The target is the Radical SAM core domain of 7,8-dihydro-6-hydroxymethylpterin dimethyltransferase from Methanocaldococcus jannaschii.

Target sequence: NHKSTTILANIDVTNRCNLNCPICFANANKSGKVYEPSFEDIKRMMENLRKEIPPTPAIQFAGGEPTVRSDLPELIKLARDMGFLHVQLATNGIKLKNINYLKKLKEAGLSTIYLQFDGISEKPYLVARGKNLLPIKQKVIENCKKVGFDSVVLVPTLVRGVNDNEVGGIIRYAAENVDVVRGINFQPVSFTGRVDEKTLLEGRITIPDFIKLVEEQTD

Starting minibinder sequence: QNLDLSRFYREAVRAAADFARRRGILRIGGIAWPPVAELTRNRAEATRRLTLTLRRDGRELRITIRQILTPAEQ

Structure prediction before any mutation:
Amino acid sequence: NHKSTTILANIDVTNRCNLNCPICFANANKSGKVYEPSFEDIKRMMENLRKEIPPTPAIQFAGGEPTVRSDLPELIKLARDMGFLHVQLATNGIKLKNINYLKKLKEAGLSTIYLQFDGISEKPYLVARGKNLLPIKQKVIENCKKVGFDSVVLVPTLVRGVNDNEVGGIIRYAAENVDVVRGINFQPVSFTGRVDEKTLLEGRITIPDFIKLVEEQTD
Amino acid sequence: QNLDLSRFYREAVRAAADFARRRGILRIGGIAWPPVAELTRNRAEATRRLTLTLRRDGRELRITIRQILTPAEQ
Repeated sequence: NHKSTTILANIDVTNRCNLNCPICFANANKSGKVYEPSFEDIKRMMENLRKEIPPTPAIQFAGGEPTVRSDLPELIKLARDMGFLHVQLATNGIKLKNINYLKKLKEAGLSTIYLQFDGISEKPYLVARGKNLLPIKQKVIENCKKVGFDSVVLVPTLVRGVNDNEVGGIIRYAAENVDVVRGINFQPVSFTGRVDEKTLLEGRITIPDFIKLVEEQTD
Repeated sequence: QNLDLSRFYREAVRAAADFARRRGILRIGGIAWPPVAELTRNRAEATRRLTLTLRRDGRELRITIRQILTPAEQ
């Protein structure tokens, strides 16, 4: 018998976001309707995950932007108290420029930050996110160093013609910051989330394309 | 462009191996074949994944690309 088990569960805790990105894999703010389950609803979801055999070991809080929820630290602590071994956060990082807020999440038991990180120049942010977020991303990494948070994964949304020339730079940046950054998850634009039809059809990058970009842009 | 699956796999492995050789590196892992269902709730998505592990200053850096396959690619 072959048995599939859940090793990481993603929970969307809100569809609200403090950005309105042209390219958003979470499709935040699109419907005009608010989806934000209550604390008790999320608790029940986590309880059900812990009842699985074996209990689900890892959880990720995501959605639009999870940090817009004032009770996010309490959700993180609850997950830890229930026995989740890894509690992850997918975030654009804007709230993490506040070092005290970052420290609060760490103290609540946050394991890993998956940080949206589209490049090392301003253009990818202007195109994909609608504003230059690079200084904020850099500030988040600096704050992580200061509070001793050493588990950040950079998550570039990879779009041909937008940030495909930034692959090498992102890798170098991560390598220069290995005291904080544990990895990079390149996510080519896909049909999940909010992506216009033209960007999807023309901007998609495959694994062989990616390998070539790495080869060309690194030593 | 749709590539033959066996050719696509061979090209990805060769490129990753060449990259690793030039860097004096490493482990190449995580090419998932056949497609792997995602953990995102209520959606079974076929994916392919490549992970490169680099070592710098005694720490590992994992570089992953995950490709969500279109129905035509499956």

Every structure and binding outcome described here is computed, not measured.

## Round 1: A12Y, A46P

Binder A12, in helix 1, grazes target I211, while binder A46 sits in a loop with no lasting target contact. Do A12Y and A46P together raise binding?

Prediction: They don't; computed binding is flat, and the starting design remains the reference, the design to beat. Y12 lies against target I207, P208 and I211, so covering more hydrophobic surface does not guarantee a gain.

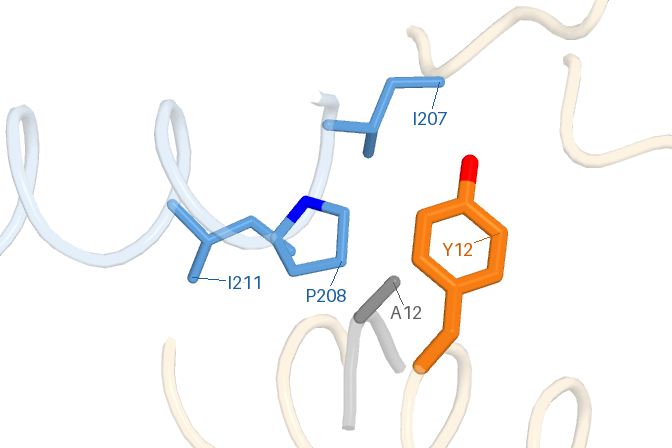
A12Y beside target I207, P208 and I211, with the old side chain gray, the new one orange and target residues blue. Throughout, dashed lines are the polar contacts of just the one model drawn; the text counts only contacts that most of the models share.

## Round 2: G29S, I65T, E73D

Binder I65, in strand 6, rests on target F186, P188, I207 and F210. In the binder's loops, G29 has no regular partner and E73 forms a salt bridge with target R204. Does the G29S, I65T, E73D variant gain or lose affinity?

Prediction: It loses a great deal of predicted affinity, and the binder cannot be placed reliably. I65T is a plausible cause, since it puts a hydroxyl into a hydrophobic patch, but the edits are not separated.

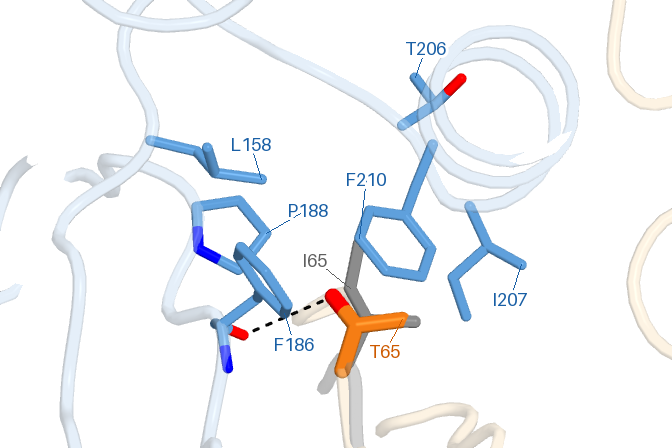
I65T with target F186, P188, I207 and F210.

## Round 3: F19H, R23V

In binder strand 1, F19 touches target V214, while R23 hydrogen-bonds to target T218 and leans on D219. How do F19H and R23V look for binding?

Prediction: Probably poor; modelled binding seems to deteriorate. The binder shifts, H19 meets target E215, and V23 only brushes target D219. Valine's side chain cannot replace arginine's hydrogen bonds, which may contribute.

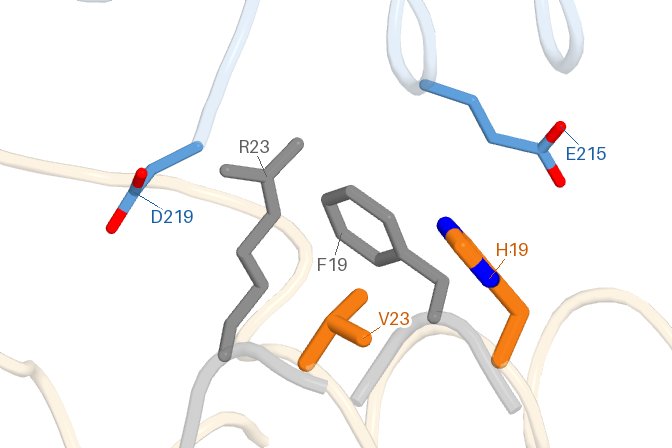
R23V and F19H near target E215 and D219, with the old binder laid onto the new pose.

## Round 4: R62Q

Binder R62, in strand 6, pairs its backbone with target R182 and I184. With R62Q, would the complex be more or less stable?

Prediction: About equally stable in the model, so the edit is not kept. Q62 makes the same hydrogen bonds, presumably because backbone pairing depends little on which of these side chains is present.

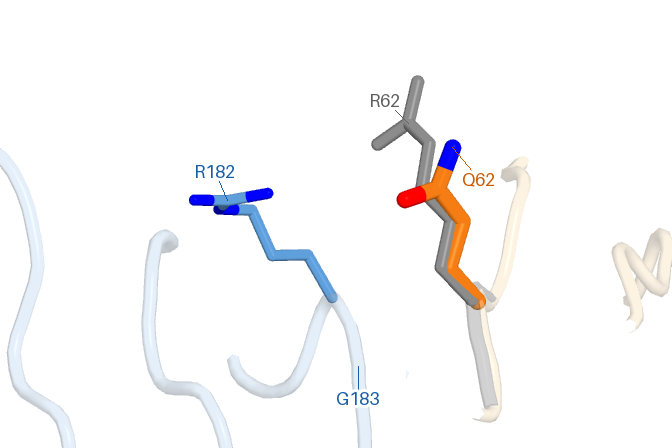
R62Q beside target R182 and G183.

## Round 5: A15Y, R43T, E73D

Binder A15, in helix 1, has no settled contact. Loop residue R43 skims target T192, and binder E73 pairs with target R204. Can we make A15Y, R43T and E73D without losing binding?

Prediction: Yes, binding is expected to hold steady, and the reference stays. In a shifted pose, Y15 reaches target P208, I211 and K212, and D73 keeps the salt bridge. Binder I65 loses target I207 and binder I68 loses its hydrogen bond to target R204, so gains and losses may cancel.

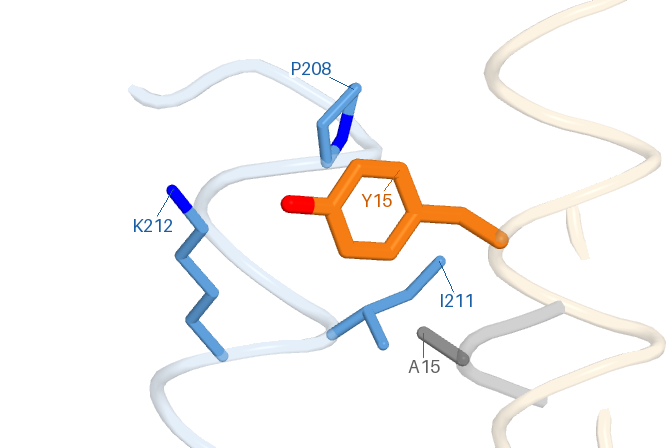
A15Y with target P208, I211 and K212.

## Round 6: L39Y, E60Y

Binder L39, in strand 4, lightly touches target N10, as E60 in binder strand 6 does target R182. Does the L39Y, E60Y variant bind more tightly than the reference?

Prediction: No, it is predicted to bind far less tightly, with no dependable docking arrangement. The faint original contacts do not explain so large a loss.

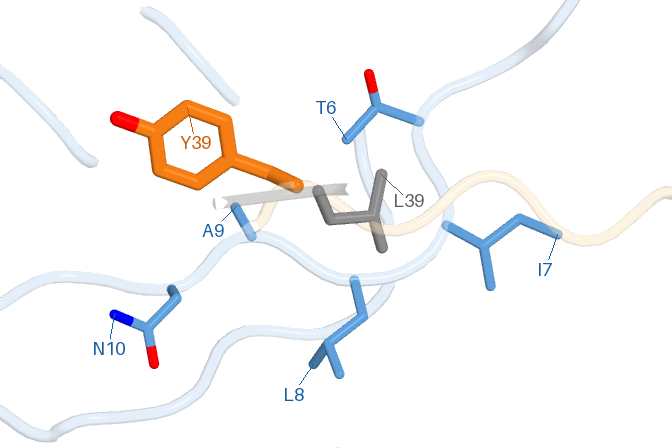
L39Y beside target residues T6 through N10.

## Round 7: L50V

Binder L50, in strand 5, sits against target I207 and I211. Does L50V raise binding?

Prediction: It doesn't; it lowers computed binding and leaves the binder's position uncertain. Valine is still hydrophobic but shorter, so it may fail to reach the two isoleucines on the target helix.

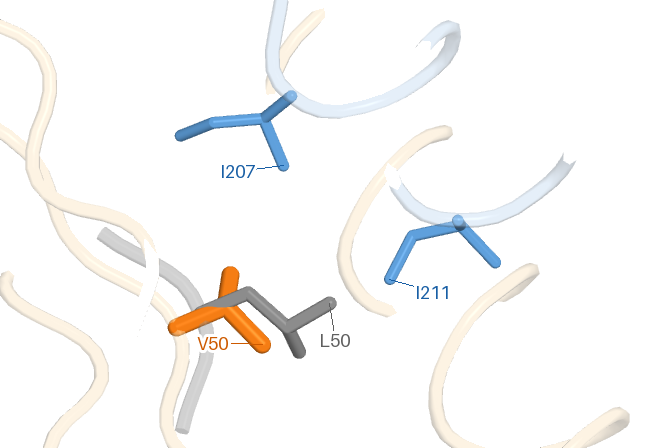
L50V with target I207 and I211.

## Round 8: F19W

Binder F19 rests on target V214. Does F19W gain or lose affinity relative to the reference?

Prediction: It gains predicted affinity and becomes the reference. The binder repositions, with W19 against target I211 and E215. The broader ring plausibly spans these neighboring helical turns well.

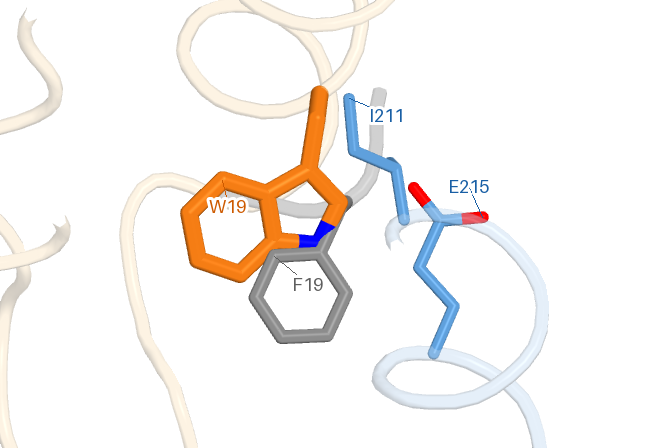
F19W near target I211 and E215, with the old binder laid onto the new pose.

## Round 9: A12F, I65T

Binder A12 now touches target P208, and binder I65 nestles among target F186, P188 and F210. How do A12F and I65T look for binding?

Prediction: Very poor; modelled binding deteriorates sharply, and no trustworthy pose emerges. An aromatic at position 12 is tolerated in round 1, whereas both variants carrying I65T fare badly. Suspicion falls on threonine, though it is not tested alone.

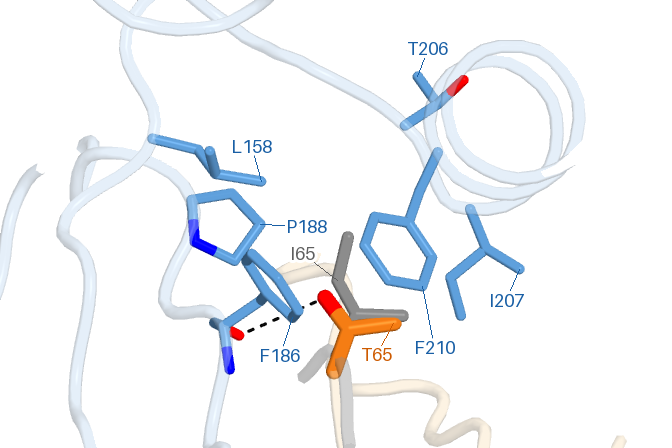
I65T among target L158, F186, P188 and F210.

## Round 10: Q67M

Binder Q67, in strand 6, contacts target T206 and I207 and hydrogen-bonds to the I207 backbone. If Q67M went in, would the complex be more or less stable?

Prediction: Less stable, as computed. M67 keeps both neighbors and adds target P188, but the hydrogen bond is gone. Exposed backbone at the start of a helix often needs a polar partner, which likely favors glutamine here.

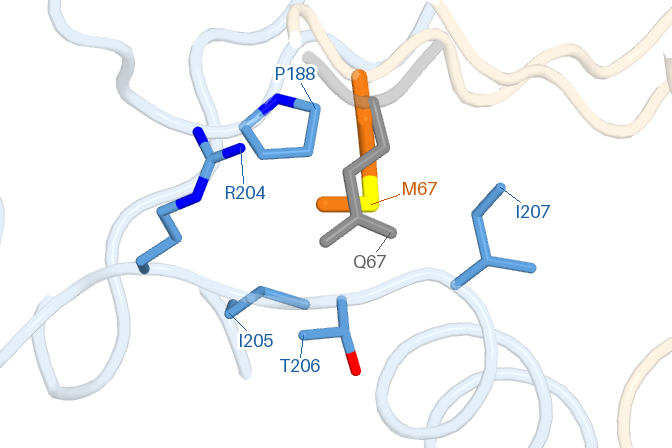
Q67M with target P188, T206 and I207.

## Round 11: R7E, W19H, L26M

Binder R7, in helix 1, has no persistent contact, and binder W19 covers target I211 and E215. L26, in binder strand 2, grazes target V214 and T218. Can we make R7E, W19H and L26M without losing binding?

Prediction: Yes, predicted binding holds steady, and the reference is unchanged. E7 remains free, H19 retains only target E215, and M26 settles against target V214. Either tryptophan is dispensable or the other edits compensate.

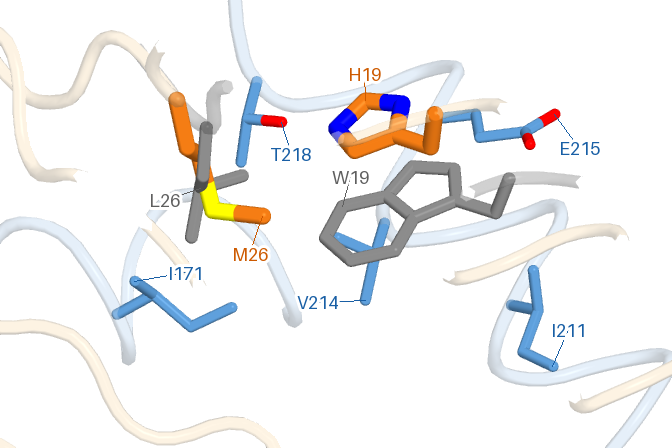
W19H and L26M with target I211, V214, E215 and T218.

## Round 12: I28H, I63M

Binder I28, in strand 2, lies on target I171, R172 and A175. Binder I63, in strand 6, meets target I171, I184 and F186. Does the I28H, I63M variant bind more tightly?

Prediction: No, probably less tightly in the model. The pose moves, H28 makes no lasting contact, and M63 loses target F186, as does the backbone of binder R66. The isoleucines may fit this largely hydrophobic surface better, though neither edit can be blamed alone.

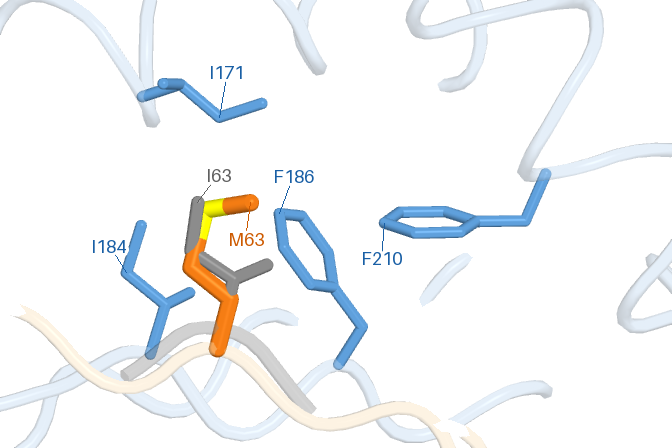
I63M with target I171, I184, F186 and F210.

## Round 13: A15L, R62Q

Binder A15 has no regular partner, and binder R62 pairs with the backbone of target R182 and I184. Do A15L and R62Q raise binding?

Prediction: They don't; they lower predicted binding. L15 just reaches target I211, Q62 keeps its pairing, and binder Q67 loses target T206. R62Q alone is neutral in round 4, which points tentatively to A15L. Bulk is an unconvincing explanation, since round 5 tolerates tyrosine there.

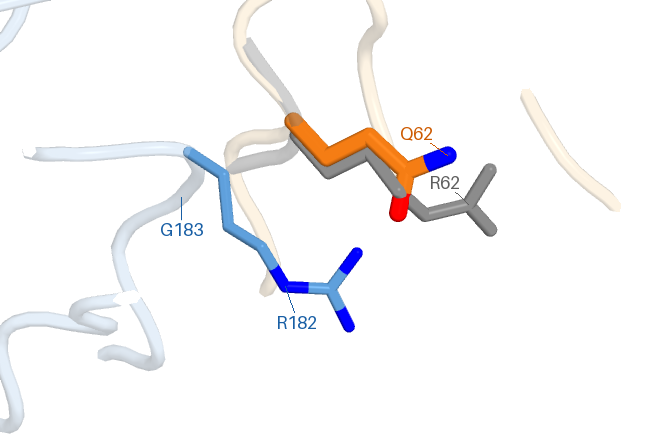
R62Q next to target R182 and G183.

## Round 14: W19K, R59I

Binder W19 contacts target I211 and E215, and R59 in binder strand 6 leans on target V178. Does the W19K, R59I variant gain or lose affinity?

Prediction: It gains a little computed affinity, and both edits enter the reference. K19 forms a salt bridge with target E215, while I59 stays on target V178. The charge pair, the hydrophobic match or both may help.

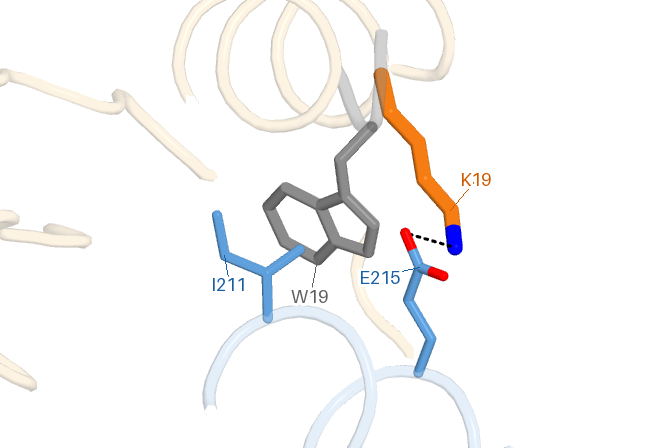
W19K with target I211 and E215.

## Round 15: A17P, L26M, A46P

Binder loop residues A17 and A46 make no sustained contact, and binder L26 brushes target V214 and T218. How do A17P, L26M and A46P look for binding?

Prediction: Very promising; modelled binding improves greatly, and all three join the reference. Neither proline engages the target, and M26 still only brushes it. Elsewhere, binder L5 gains target I211 and binder S6 hydrogen-bonds to target E215, although binder D4 also brings a like charge near E215. Binder A16 leaves target I211, and K19 loses its salt bridge.

Prolines restrict the backbone and may favor this rearrangement. A46P and L26M each appear in earlier neutral variants, which hints at A17P without isolating it.

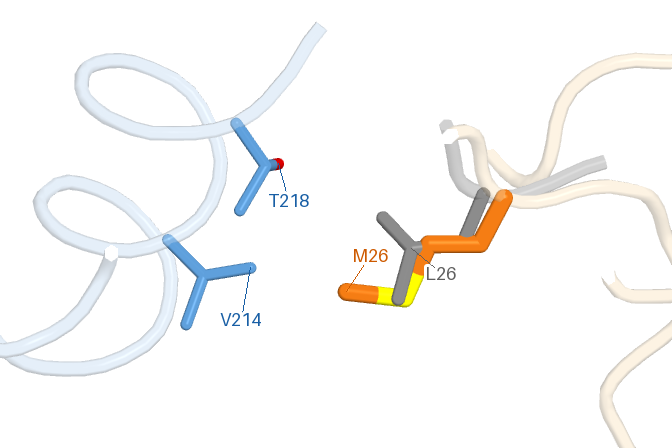
L26M beside target V214 and T218.

## Round 16: I59R

Binder I59 rests on target V178. If I59R restored the arginine, would the complex be more or less stable?

Prediction: Less stable in the model. R59 touches target V178 and D179. Binder R27, G29 and G30 lose backbone hydrogen bonds to target D219, though R27 gains a salt bridge to it. This single edit supports isoleucine at 59, perhaps because a compact nonpolar side chain suits the target's valine.

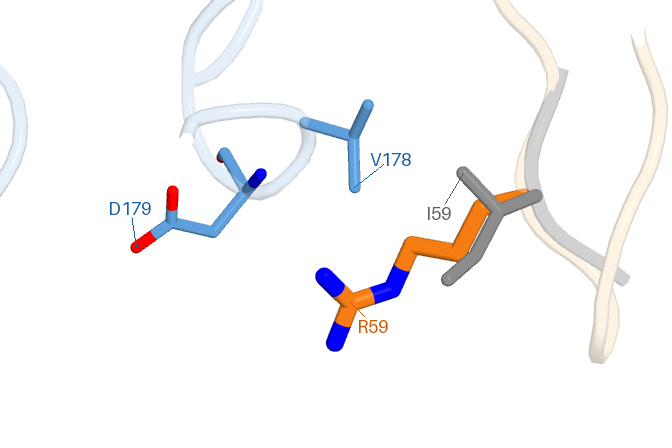
I59R with target V178 and D179.

## Round 17: K19H, I31V, I59R

Binder K19 and I31, the latter in strand 3, have no consistent contacts, while I59 touches target V178. Can we make K19H, I31V and I59R without losing binding?

Prediction: No, binding is expected to drop. H19 and V31 stay unengaged, while R59 contacts target V178 and D179 and approaches the target's positively charged R182. Binder T64 loses its hydrogen bond to target N185. Given round 16, I59R could account for the loss, with repulsion possibly contributing.

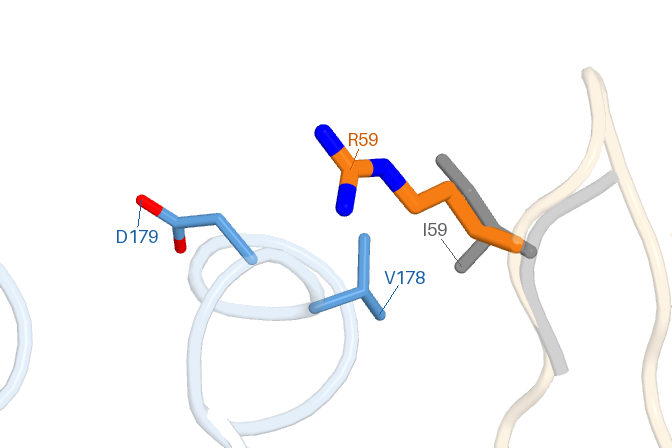
I59R alongside target V178 and D179.

## Round 18: I63W, T64Y, I65Y

In binder strand 6, I63 contacts target I171, I184 and F186, and I65 contacts target F186, P188 and F210. Between them, T64 pairs with the backbone of target I184 and F186 and hydrogen-bonds to N185. Does the I63W, T64Y, I65Y variant bind more tightly?

Prediction: No, it is predicted to bind far less tightly, and its placement is unresolved. Three large aromatics in a row probably crowd the paired strands apart.

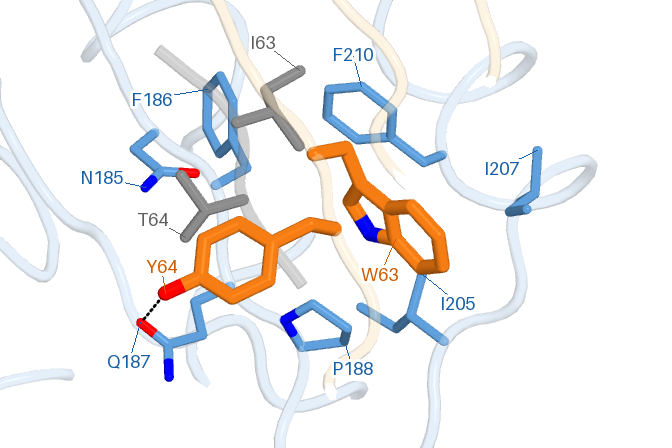
I63W and T64Y near target N185, F186, P188 and F210, with the old binder laid onto the new pose.

## What the predictions favor

The best design overall comes from round 15 and carries A17P, F19K, L26M, A46P and R59I. Its predicted binding is far better than that of the start, and its interface is modelled with confidence.

Final sequence: QNLDLSRFYREAVRAAPDKARRRGIMRIGGIAWPPVAELTRNRAEPTRRLTLTLRRDGIELRITIRQILTPAEQ

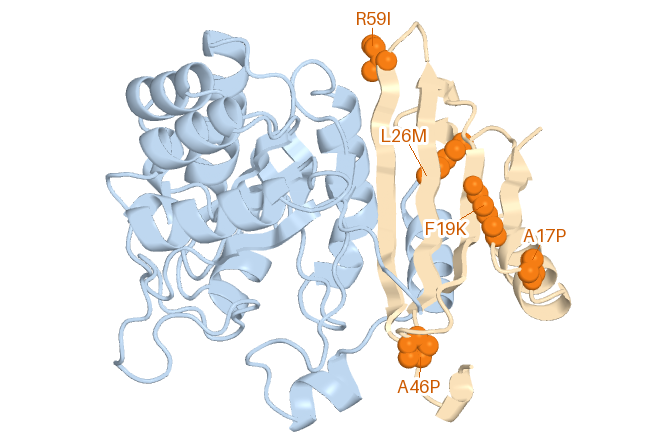
The whole final complex, with the target pale blue, the binder pale orange and side chains that differ from the start as orange spheres.

The predictions favor a binder strand that pairs with target R182, I184 and F186 through the backbone of positions 62 and 64. Arginine or glutamine can make that pairing at 62. Around it they favor aliphatic side chains: I59 on target V178, L61 on target A174 and A175, I63 and I65 around target F186, and probably I28 on target I171. Along the target helix bearing I207 and I211, they favor leucine's reach at binder position 50 and glutamine's hydrogen bond at 67, with binder L5 and Y9 adding cover in the best design.

The loop prolines and M26 are favored as a set, despite making little direct contact. The predictions argue against shortening L50, exchanging Q67 for methionine and restoring arginine at 59. On the evidence of combined edits, they also disfavor threonine at 65, paired tyrosines at 39 and 60, and a run of bulky aromatics across 63 to 65.